# Designing a minibinder against a mycobacterial glyoxalase-family protein

A surface rich in alanine, glycine and proline gives a binder few long side chains to grip, so recognition has to draw on small nonpolar groups, exposed backbone and the occasional polar residue. That is the problem at this site on a glyoxalase/bleomycin resistance protein/dioxygenase from Mycobacteriaceae. All structures here are computed, and every effect on binding is a prediction rather than a measurement.

Target sequence: MMTTTPAVSARAHHTGIVVDNLDAQTRWYKKAFGMTEESRHQPDRGVRTVLLATESGLRIELVECLGSHRLQQYDGPRAAAAAQGYHHWAVEVDDAATAFAALVHAGAGIGAPPSAGPRGSAFAYVLDPEGNPIELVQVSSRSAASLQ

Starting minibinder, 75 residues: MLNPETITVEQLAEAVREVFKGGAEEERTDFYLARAARAGRPARRRGLWSSLSREEFIEVLVAFVNRYRARRGLR

Here is the predicted structure of the unmutated complex.
């Protein structure tokens, strides 16, 4: 049993995204996910960071770096998957269709509309205002999901 | 009839469920391809929905749902 213990014990903390407009992205994530600012730093001249969190502990770090640029324009999650590296950030939601609609109503771009997955799951993708993909994951719902 | 300018979150969620989790798949594909062709967009591209702006998506979705509900009600 102990011989299968991983070398490091870790828990999820946050996802980091470099953004063009820190203030606008901060406002959007606060509104879209009900996030509050946990911390803010300026680790270097021309670099500002904001760490946003929900009450449930979901965290995103937004980084504004002068001179940075977008390496690839996302044309949906499939196009972004053609480039190796980080693809998307994923969050668990109670209902993928409801979350997709609420985020789109609140200004999110379209990634991929809801699709069913295995065992009553579902997923969708939205884009934040700068085109960064966010996956909405519905695991087998506890409220109305079929038993499998 | 849904109106894209006044659609509520609840109405939009119901429309999304009707189109993407309901039984409207065939009509959805035909309607989207016809509208894309009329707007001059490539009608054959995969991932058609992600090529739409937020406003275009809501407009197309509402038009489809209104048409789908009307046709079903005429049966």
């Amino acid at each position: 049993m102990m011989t299968t213990t991983p070398a490091v014990s870790a828990r999820a903390h946050h996802t980091g995204i470099v953004v063009d407009n820190l203030d606008a992205q901060t406002r959007w994530y606060k509104k879209a996910f009900g996030m509050t600012e946990e911390s803010r730093h300026q680790p270097d001249r021309g670099v500002r960071t904001v760490l946003l969190a929900t009450e449930s502990g979901l965290r995103i770090e937004l980084v504004e770096c002068l001179g940075s640029h977008r390496l690839q324009q996302y044309d949906g999650p499939r196009a972004a998957a053609a480039a190796q590296g980080y693809h998307h950030w994923a969050v668990e939601v109670d209902d993928a269709a409801t979350a997709f609609a609420a985020l789109v109503h609140a200004g999110a771009g379209i990634g991929a509309p809801p699709s069913a997955g295995p065992r009553g799951s579902a997923f969708a993708y939205v884009l934040d205002p700068e085109g960064n993909p966010i996956e909405l994951v519905q695991v087998s719902s506890r409220s109305a999901a079929s038993l499998q | 009839m849904l109106n894209p300018e006044t659609i509520t979150v609840e109405q939009l969620a119901e429309a999304v469920r009707e189109v993407f989790k309901g039984g409207a798949e065939e009509e959805r594909t035909d309607f989207y391809l016809a509208r894309a062709a009329r707007a001059g967009r490539p009608a054959r591209r995969r991932g058609l929905w992600s090529s739409l702006s937020r406003e275009e998506f809501i407009e197309v979705l509402v038009a489809f749902v209104n048409r789908y509900r009307a046709r079903r009600g005429l049966r």

The site comprises a target helix bearing A97 to H105 and the neighboring strands and loops, including I110, P113 and P114. The binder meets it with helix 1, helix 3 and nearby loops. Each variant carries several replacements in the binder and is compared with the parent, the best design up to that point.

## The faces of binder helices 1 and 3

With I7M, L12K, R17Q and F57L in place, the binder is predicted to fall far short of its parent, the starting design. In the parent, binder L12 lies against target A101, V104 and H105, and binder F57 against target F100 and I110. Binder R17 hydrogen-bonds to target T98, as the backbone of binder I7 does to target H105. The variant yields no reliable bound structure. A lysine in a largely nonpolar contact is a plausible cause, but its effect cannot be separated from the others.

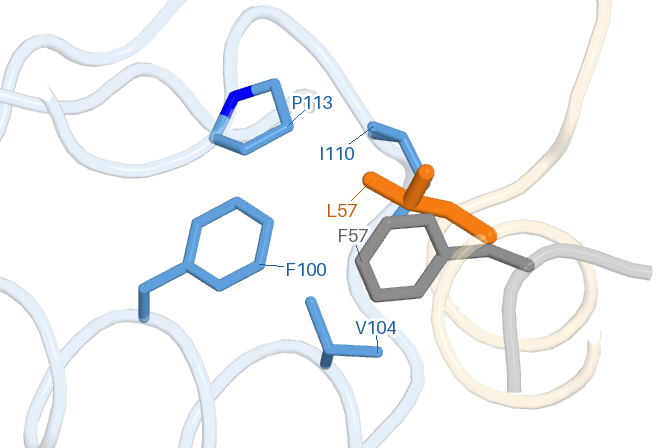
F57L overlaid on the parent's pose near target F100, V104, I110 and P113, with the old side chain gray, the new one orange and target residues blue. Each close-up shows one of several predicted models, with close polar atoms joined by dashes; the discussion ignores those that don't recur across predictions.

For V9A, K21M, A24L and V60I, the prediction is a tighter binder than the parent. Binder A9 keeps the valine's contact with target H105 but gives up A102. Where binder K21 has no persistent partner, M21 reaches target P114 and A116, a nonpolar patch that should suit methionine. Binder R17 also gains a salt bridge to target D95, while binder R54 loses its packing against target V104. Binder positions 24 and 60 make no lasting contact before or after, so the methionine and the salt bridge are the likelier contributors. This variant becomes the parent.

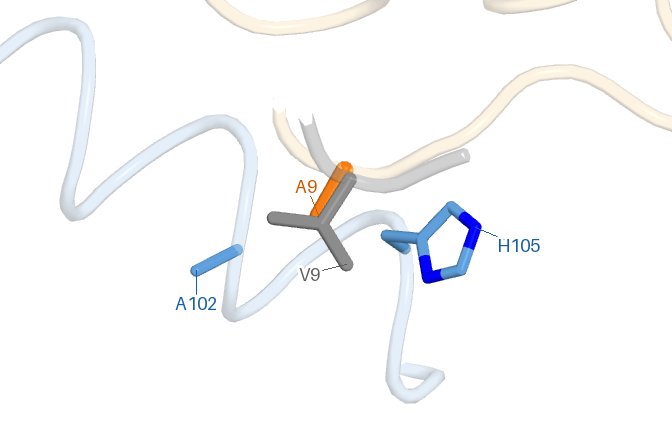
V9A beside target A102 and H105.

Carrying R54G and F57V, the binder forms a predicted interaction far weaker than the parent's. Binder R54 hydrogen-bonds to the backbone of target V104 and H105 and rests on G107, whereas glycine only grazes that area. Binder F57 spans target F100, I110 and P113, but the shorter valine reaches only I110. Either loss could matter, and the parent stays.

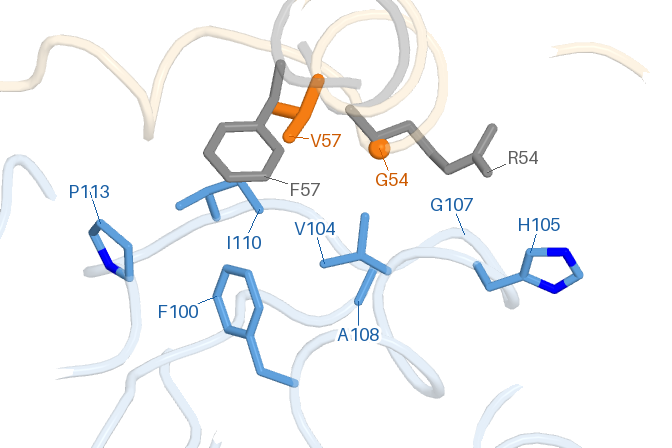
R54G and F57V among target F100, V104, H105, G107, I110 and P113.

With I7M, A9S, R17F and I58E in place, the modeled binder appears to underperform the parent by a wide margin, and its placement on the target is uncertain. Phenylalanine cannot reproduce the bonds from binder R17 to target D95 and T98, and glutamate brings a charge to where binder I58 covers target V104. Both mismatches may contribute, as may the replacements at binder positions 7 and 9, which adjoin target H105.

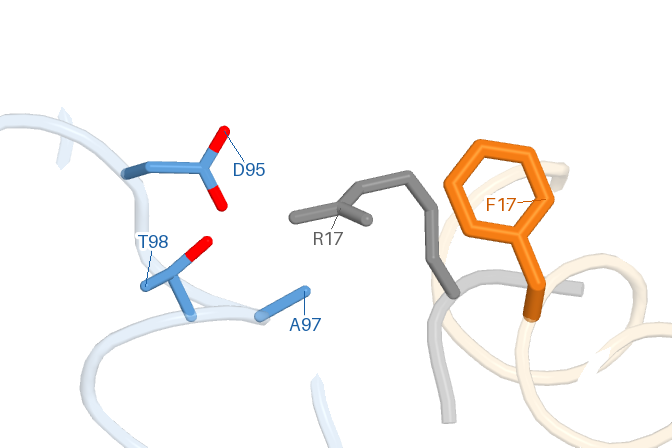
R17F overlaid on the parent's pose near target D95, A97 and T98.

## The binder loop around S50 and the helices beside it

For A9I, S50E, S53T and F57I, the computed outcome is much looser binding. In the parent, binder S50 fits against target Y74 and G111 and hydrogen-bonds to the backbone of G76, while binder S53 skims target I110. No dependable pose emerges for the variant. Glutamate may be too long for the serine's place, and isoleucine lacks the broad ring of binder F57.

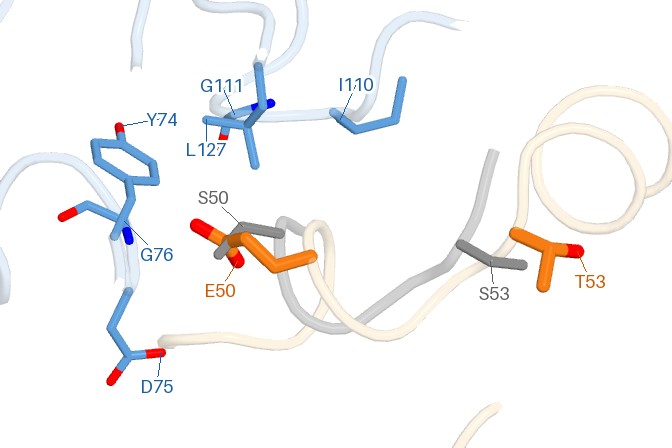
S50E and S53T near target Y74, D75, G76, I110 and G111.

Carrying S50F and F57K, the binder is expected to hold the target far more weakly than the parent does. Its new contacts cannot be assigned with confidence. The likely difficulties are a bulky ring in the serine's space beside target Y74 and G111, and a charge facing the nonpolar target residues F100, I110 and P113.

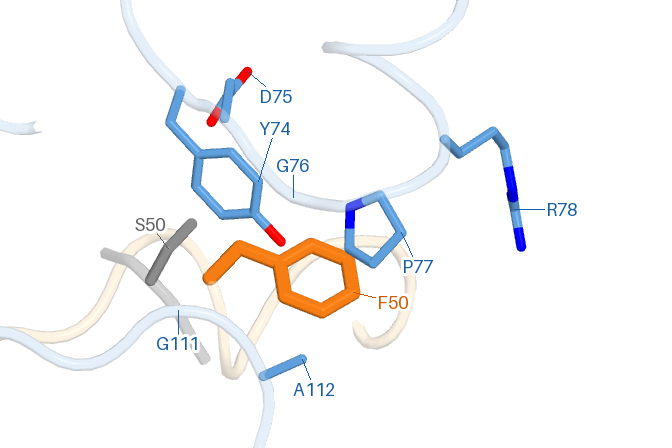
S50F overlaid on the parent's pose near target Y74, D75, G76 and G111.

With L12D, A13L, R45H and L48M in place, the binder is predicted to trail the parent badly, and no trustworthy complex results. In the parent, binder A13 and L48 only brush the target, and binder R45 has no regular partner. Suspicion therefore falls on L12D, which offers a short, charged side chain to target A101, V104 and H105. Leucine at binder position 13 could also crowd the target helix.

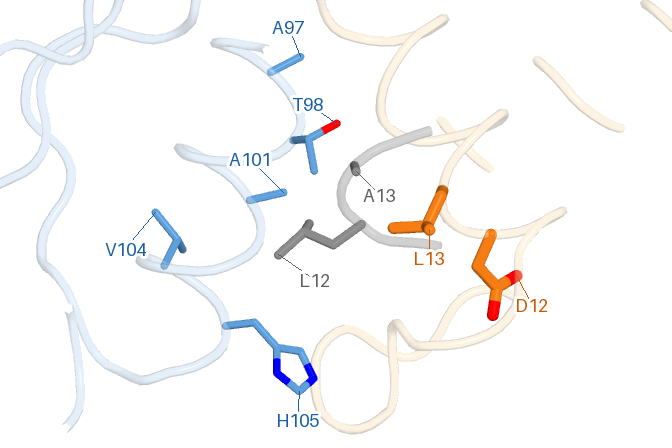
L12D and A13L overlaid on the parent's pose along target A97, T98, A101, V104 and H105.

## The target's proline pair and its surroundings

For M21V and R54S, predicted binding is about on par with the parent, which is retained. Binder V21 loses target A116 and only skims P114. Binder S54 sits against target V104 and G107 without the arginine's hydrogen bonds. The binder loop also changes partners: W49 meets target I110, and S50 leaves target Y74 and G111 for a backbone-to-backbone hydrogen bond with I110. Binder F57 loses target P113. The new loop contacts may offset these losses, and in this combination the arginine appears dispensable.

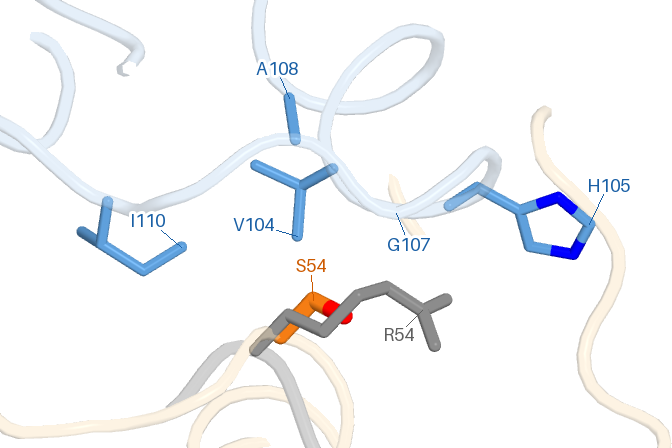
R54S beside target V104, H105, G107, A108 and I110.

Carrying F20L and L48V, the binder forms a weaker modeled interaction than the parent. Binder L20 still meets target P113, and binder V48 makes fuller contact with target D75 than the leucine does. Elsewhere, binder R54 gains packing against target V104, and binder S50 loses target G111. These small shifts do not clearly explain the decline, although aromatic rings often pair well with proline.

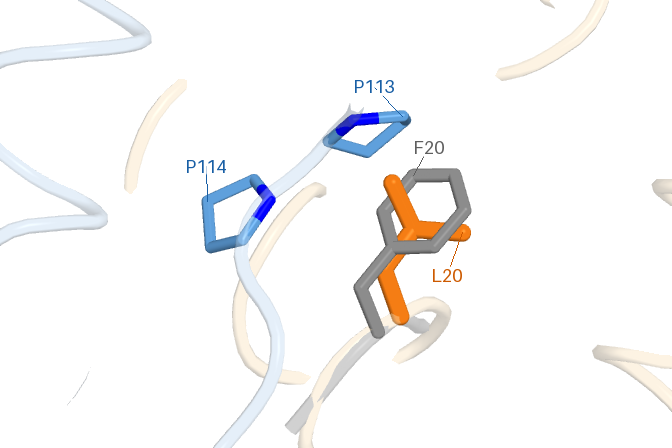
F20L beside target P113 and P114.

With S50F and F57E in place, the binder appears in the prediction to lag far behind the parent. The variant has no well-defined pose. As with lysine earlier, a charge replaces the ring that covers target F100, I110 and P113, which suggests that neither sign suits this patch. Both variants also contain S50F, however, so the charge cannot take all the blame.

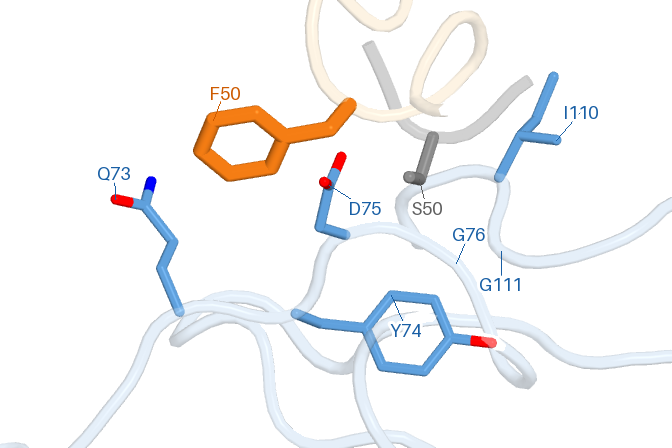
S50F near target Q73, Y74, D75, G76, I110 and G111.

## The target helix around H105

For I7L and A63E, the modeled outcome is tighter binding than the parent's. Binder position 7 keeps its hydrogen bond to target H105, made through the binder backbone, and binder position 63 has no sustained contact as either residue. Binder V16 gains target A97, while binder S50 trades its packing against target Y74 and G111 for a hydrogen bond to the G111 backbone. The replaced residues' own contacts do not explain the gain, which may be indirect. Both replacements pass into the new parent.

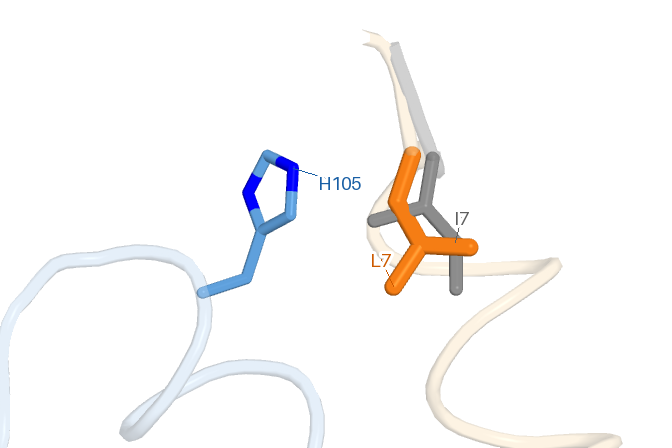
I7L beside target H105.

Carrying A9L and S50T, the binder forms an interaction predicted to roughly match the parent's. Binder L9 spreads across target A101, A102 and H105, but binder L12 loses target V104 and H105, and binder L7 loses its hydrogen bond. Binder T50 leans on target Y74 and G111 in place of the serine's hydrogen bond. The larger side chains seem to redistribute contact without a net benefit, and neither is kept.

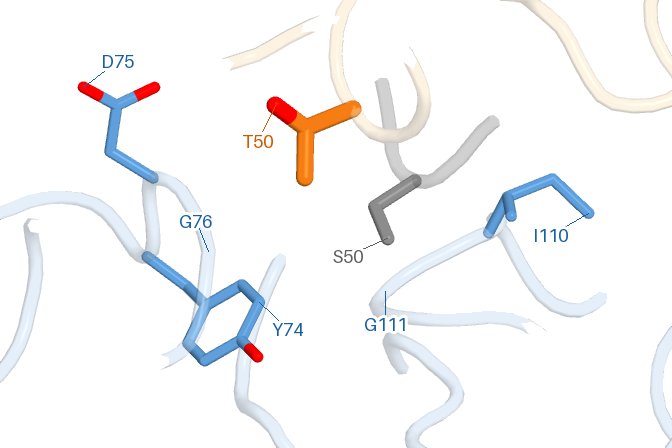
S50T near target Y74, D75, G76, I110 and G111, with the parent overlaid on the variant's pose.

With A9V, A13F, F20K and R54L in place, the binder is expected to underperform the parent severely. Its bound arrangement is unresolved, so any explanation rests on the parent. Phenylalanine may not fit where binder A13 lightly meets target A97, T98 and A101. Lysine removes the ring of binder F20 from target P113 and P114, and a leucine side chain cannot supply the hydrogen bonds of binder R54.

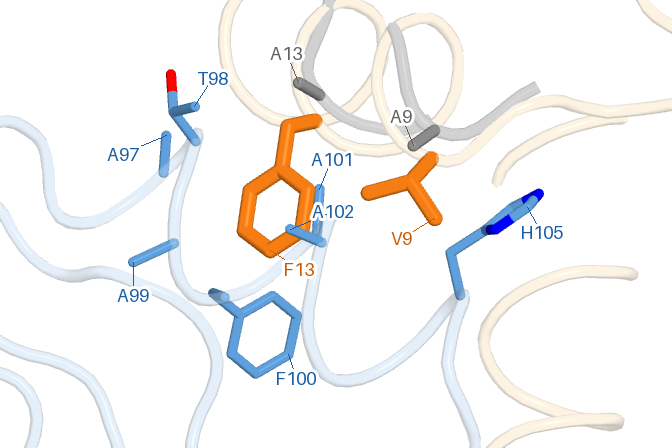
A13F and A9V overlaid on the parent's pose along target A97, T98, A101, A102 and H105.

For A9I, L12F, R17M and R54L, the prediction is a far looser binder. Binder M17 keeps target A97 but forfeits the salt bridge to D95 and the hydrogen bond to T98. Binder L54 touches target V104 without bonding to the backbone, and binder F12 loses target H105. The hydrogen bonds from binder positions 7, 9 and 50 vanish too, as does the contact between binder I58 and target V104. Although binder M21 and W49 pick up target A122 and A112, respectively, this nonpolar contact seems a poor exchange for the polar bonds.

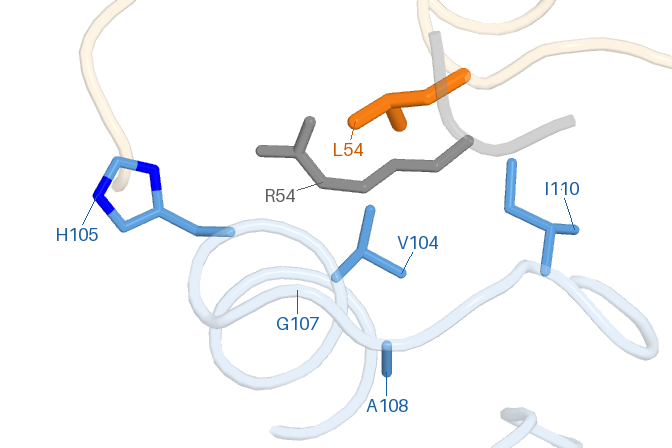
R54L beside target V104, H105, G107, A108 and I110.

Carrying T8S, L12D, R17Y and F57A, the binder has a much weaker computed interaction than the parent and cannot be placed reliably. Binder T8 only brushes target H105, but the other replacements alter substantial contacts. Aspartate would face target A101 and V104, tyrosine cannot form a salt bridge with target D95, and alanine probably leaves target F100 and I110 uncovered.

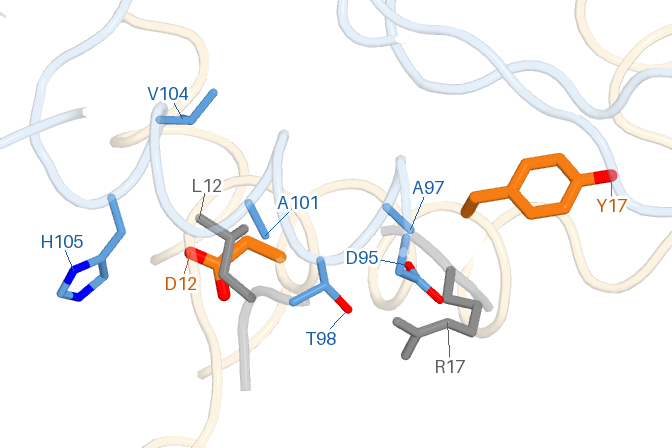
R17Y and L12D overlaid on the parent's pose near target D95, T98, A101, V104 and H105.

With L12Y, A13R, L52M and R54K in place, the binder is predicted to fall well below the parent, a large loss. Binder Y12 hydrogen-bonds to the backbone of target A101 but loses V104, and binder K54 keeps the backbone bond to target H105 but not to V104. Binder R13 and M52 remain marginal contacts. Gains elsewhere include a salt bridge from binder R46 to target D75, yet binder L7 and A9 both lose their hold on target H105. The larger residues may be displacing the start of binder helix 1.

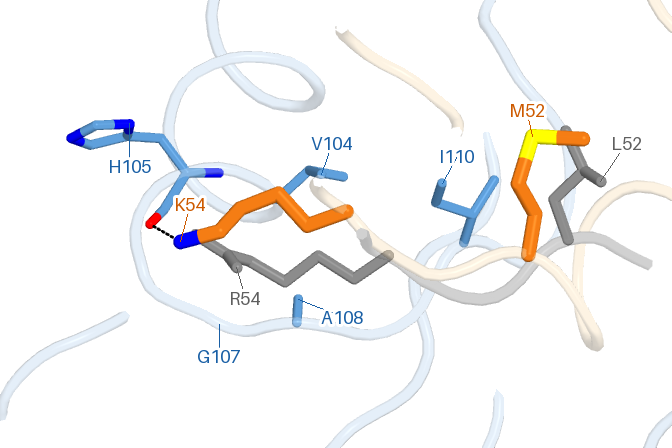
R54K and L52M near target V104, H105, G107, A108 and I110.

## The whole interface

The best design carries I7L, V9A, K21M, A24L, V60I and A63E. It is predicted to bind far better than the starting design, and its interface is modeled with confidence.

Final sequence: MLNPETLTAEQLAEAVREVFMGGLEEERTDFYLARAARAGRPARRRGLWSSLSREEFIEILVEFVNRYRARRGLR

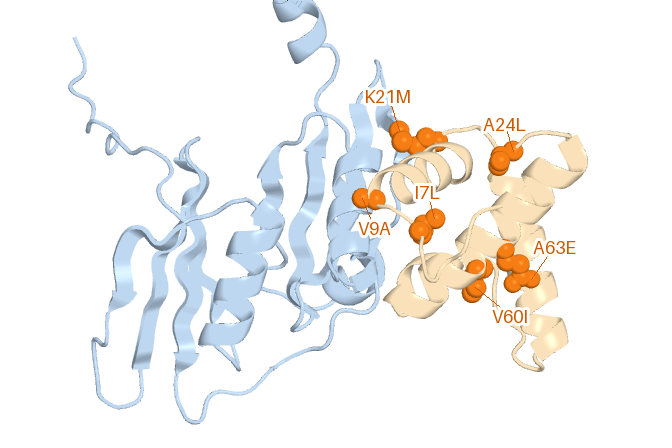
The final complex, with the target pale blue, the binder pale orange and side chains that differ from the start shown as orange spheres.

The predictions favor a closely fitted nonpolar center. Binder L12, V16 and I58 cover the target helix, binder F57 spans target F100, I110 and P113, and binder F20, M21 and W49 cover the target's proline pair. Leucine at position 12 and phenylalanine at 57 have the most consistent support: every variant that replaces either fares far worse, though always with other replacements present.

Around that center, the models favor specific polar contacts. Binder R17 pairs with target D95 and T98, the backbone of binder L7 and A9 bonds to target H105, and binder S50 and R54 bond to the target backbone. This rim allows some latitude, since A9L with S50T, and M21V with R54S, leave predicted binding about level.

The combinations that the predictions disfavor include charges at binder positions 12, 20, 57 or 58, smaller residues at 57, aromatic rings at 12, bulk at 13 or 50, and loss of the arginine at 17. Added hydrophobic surface looks most useful where it reaches a nonpolar patch, as binder M21 does, while leaving the surrounding hydrogen bonds intact.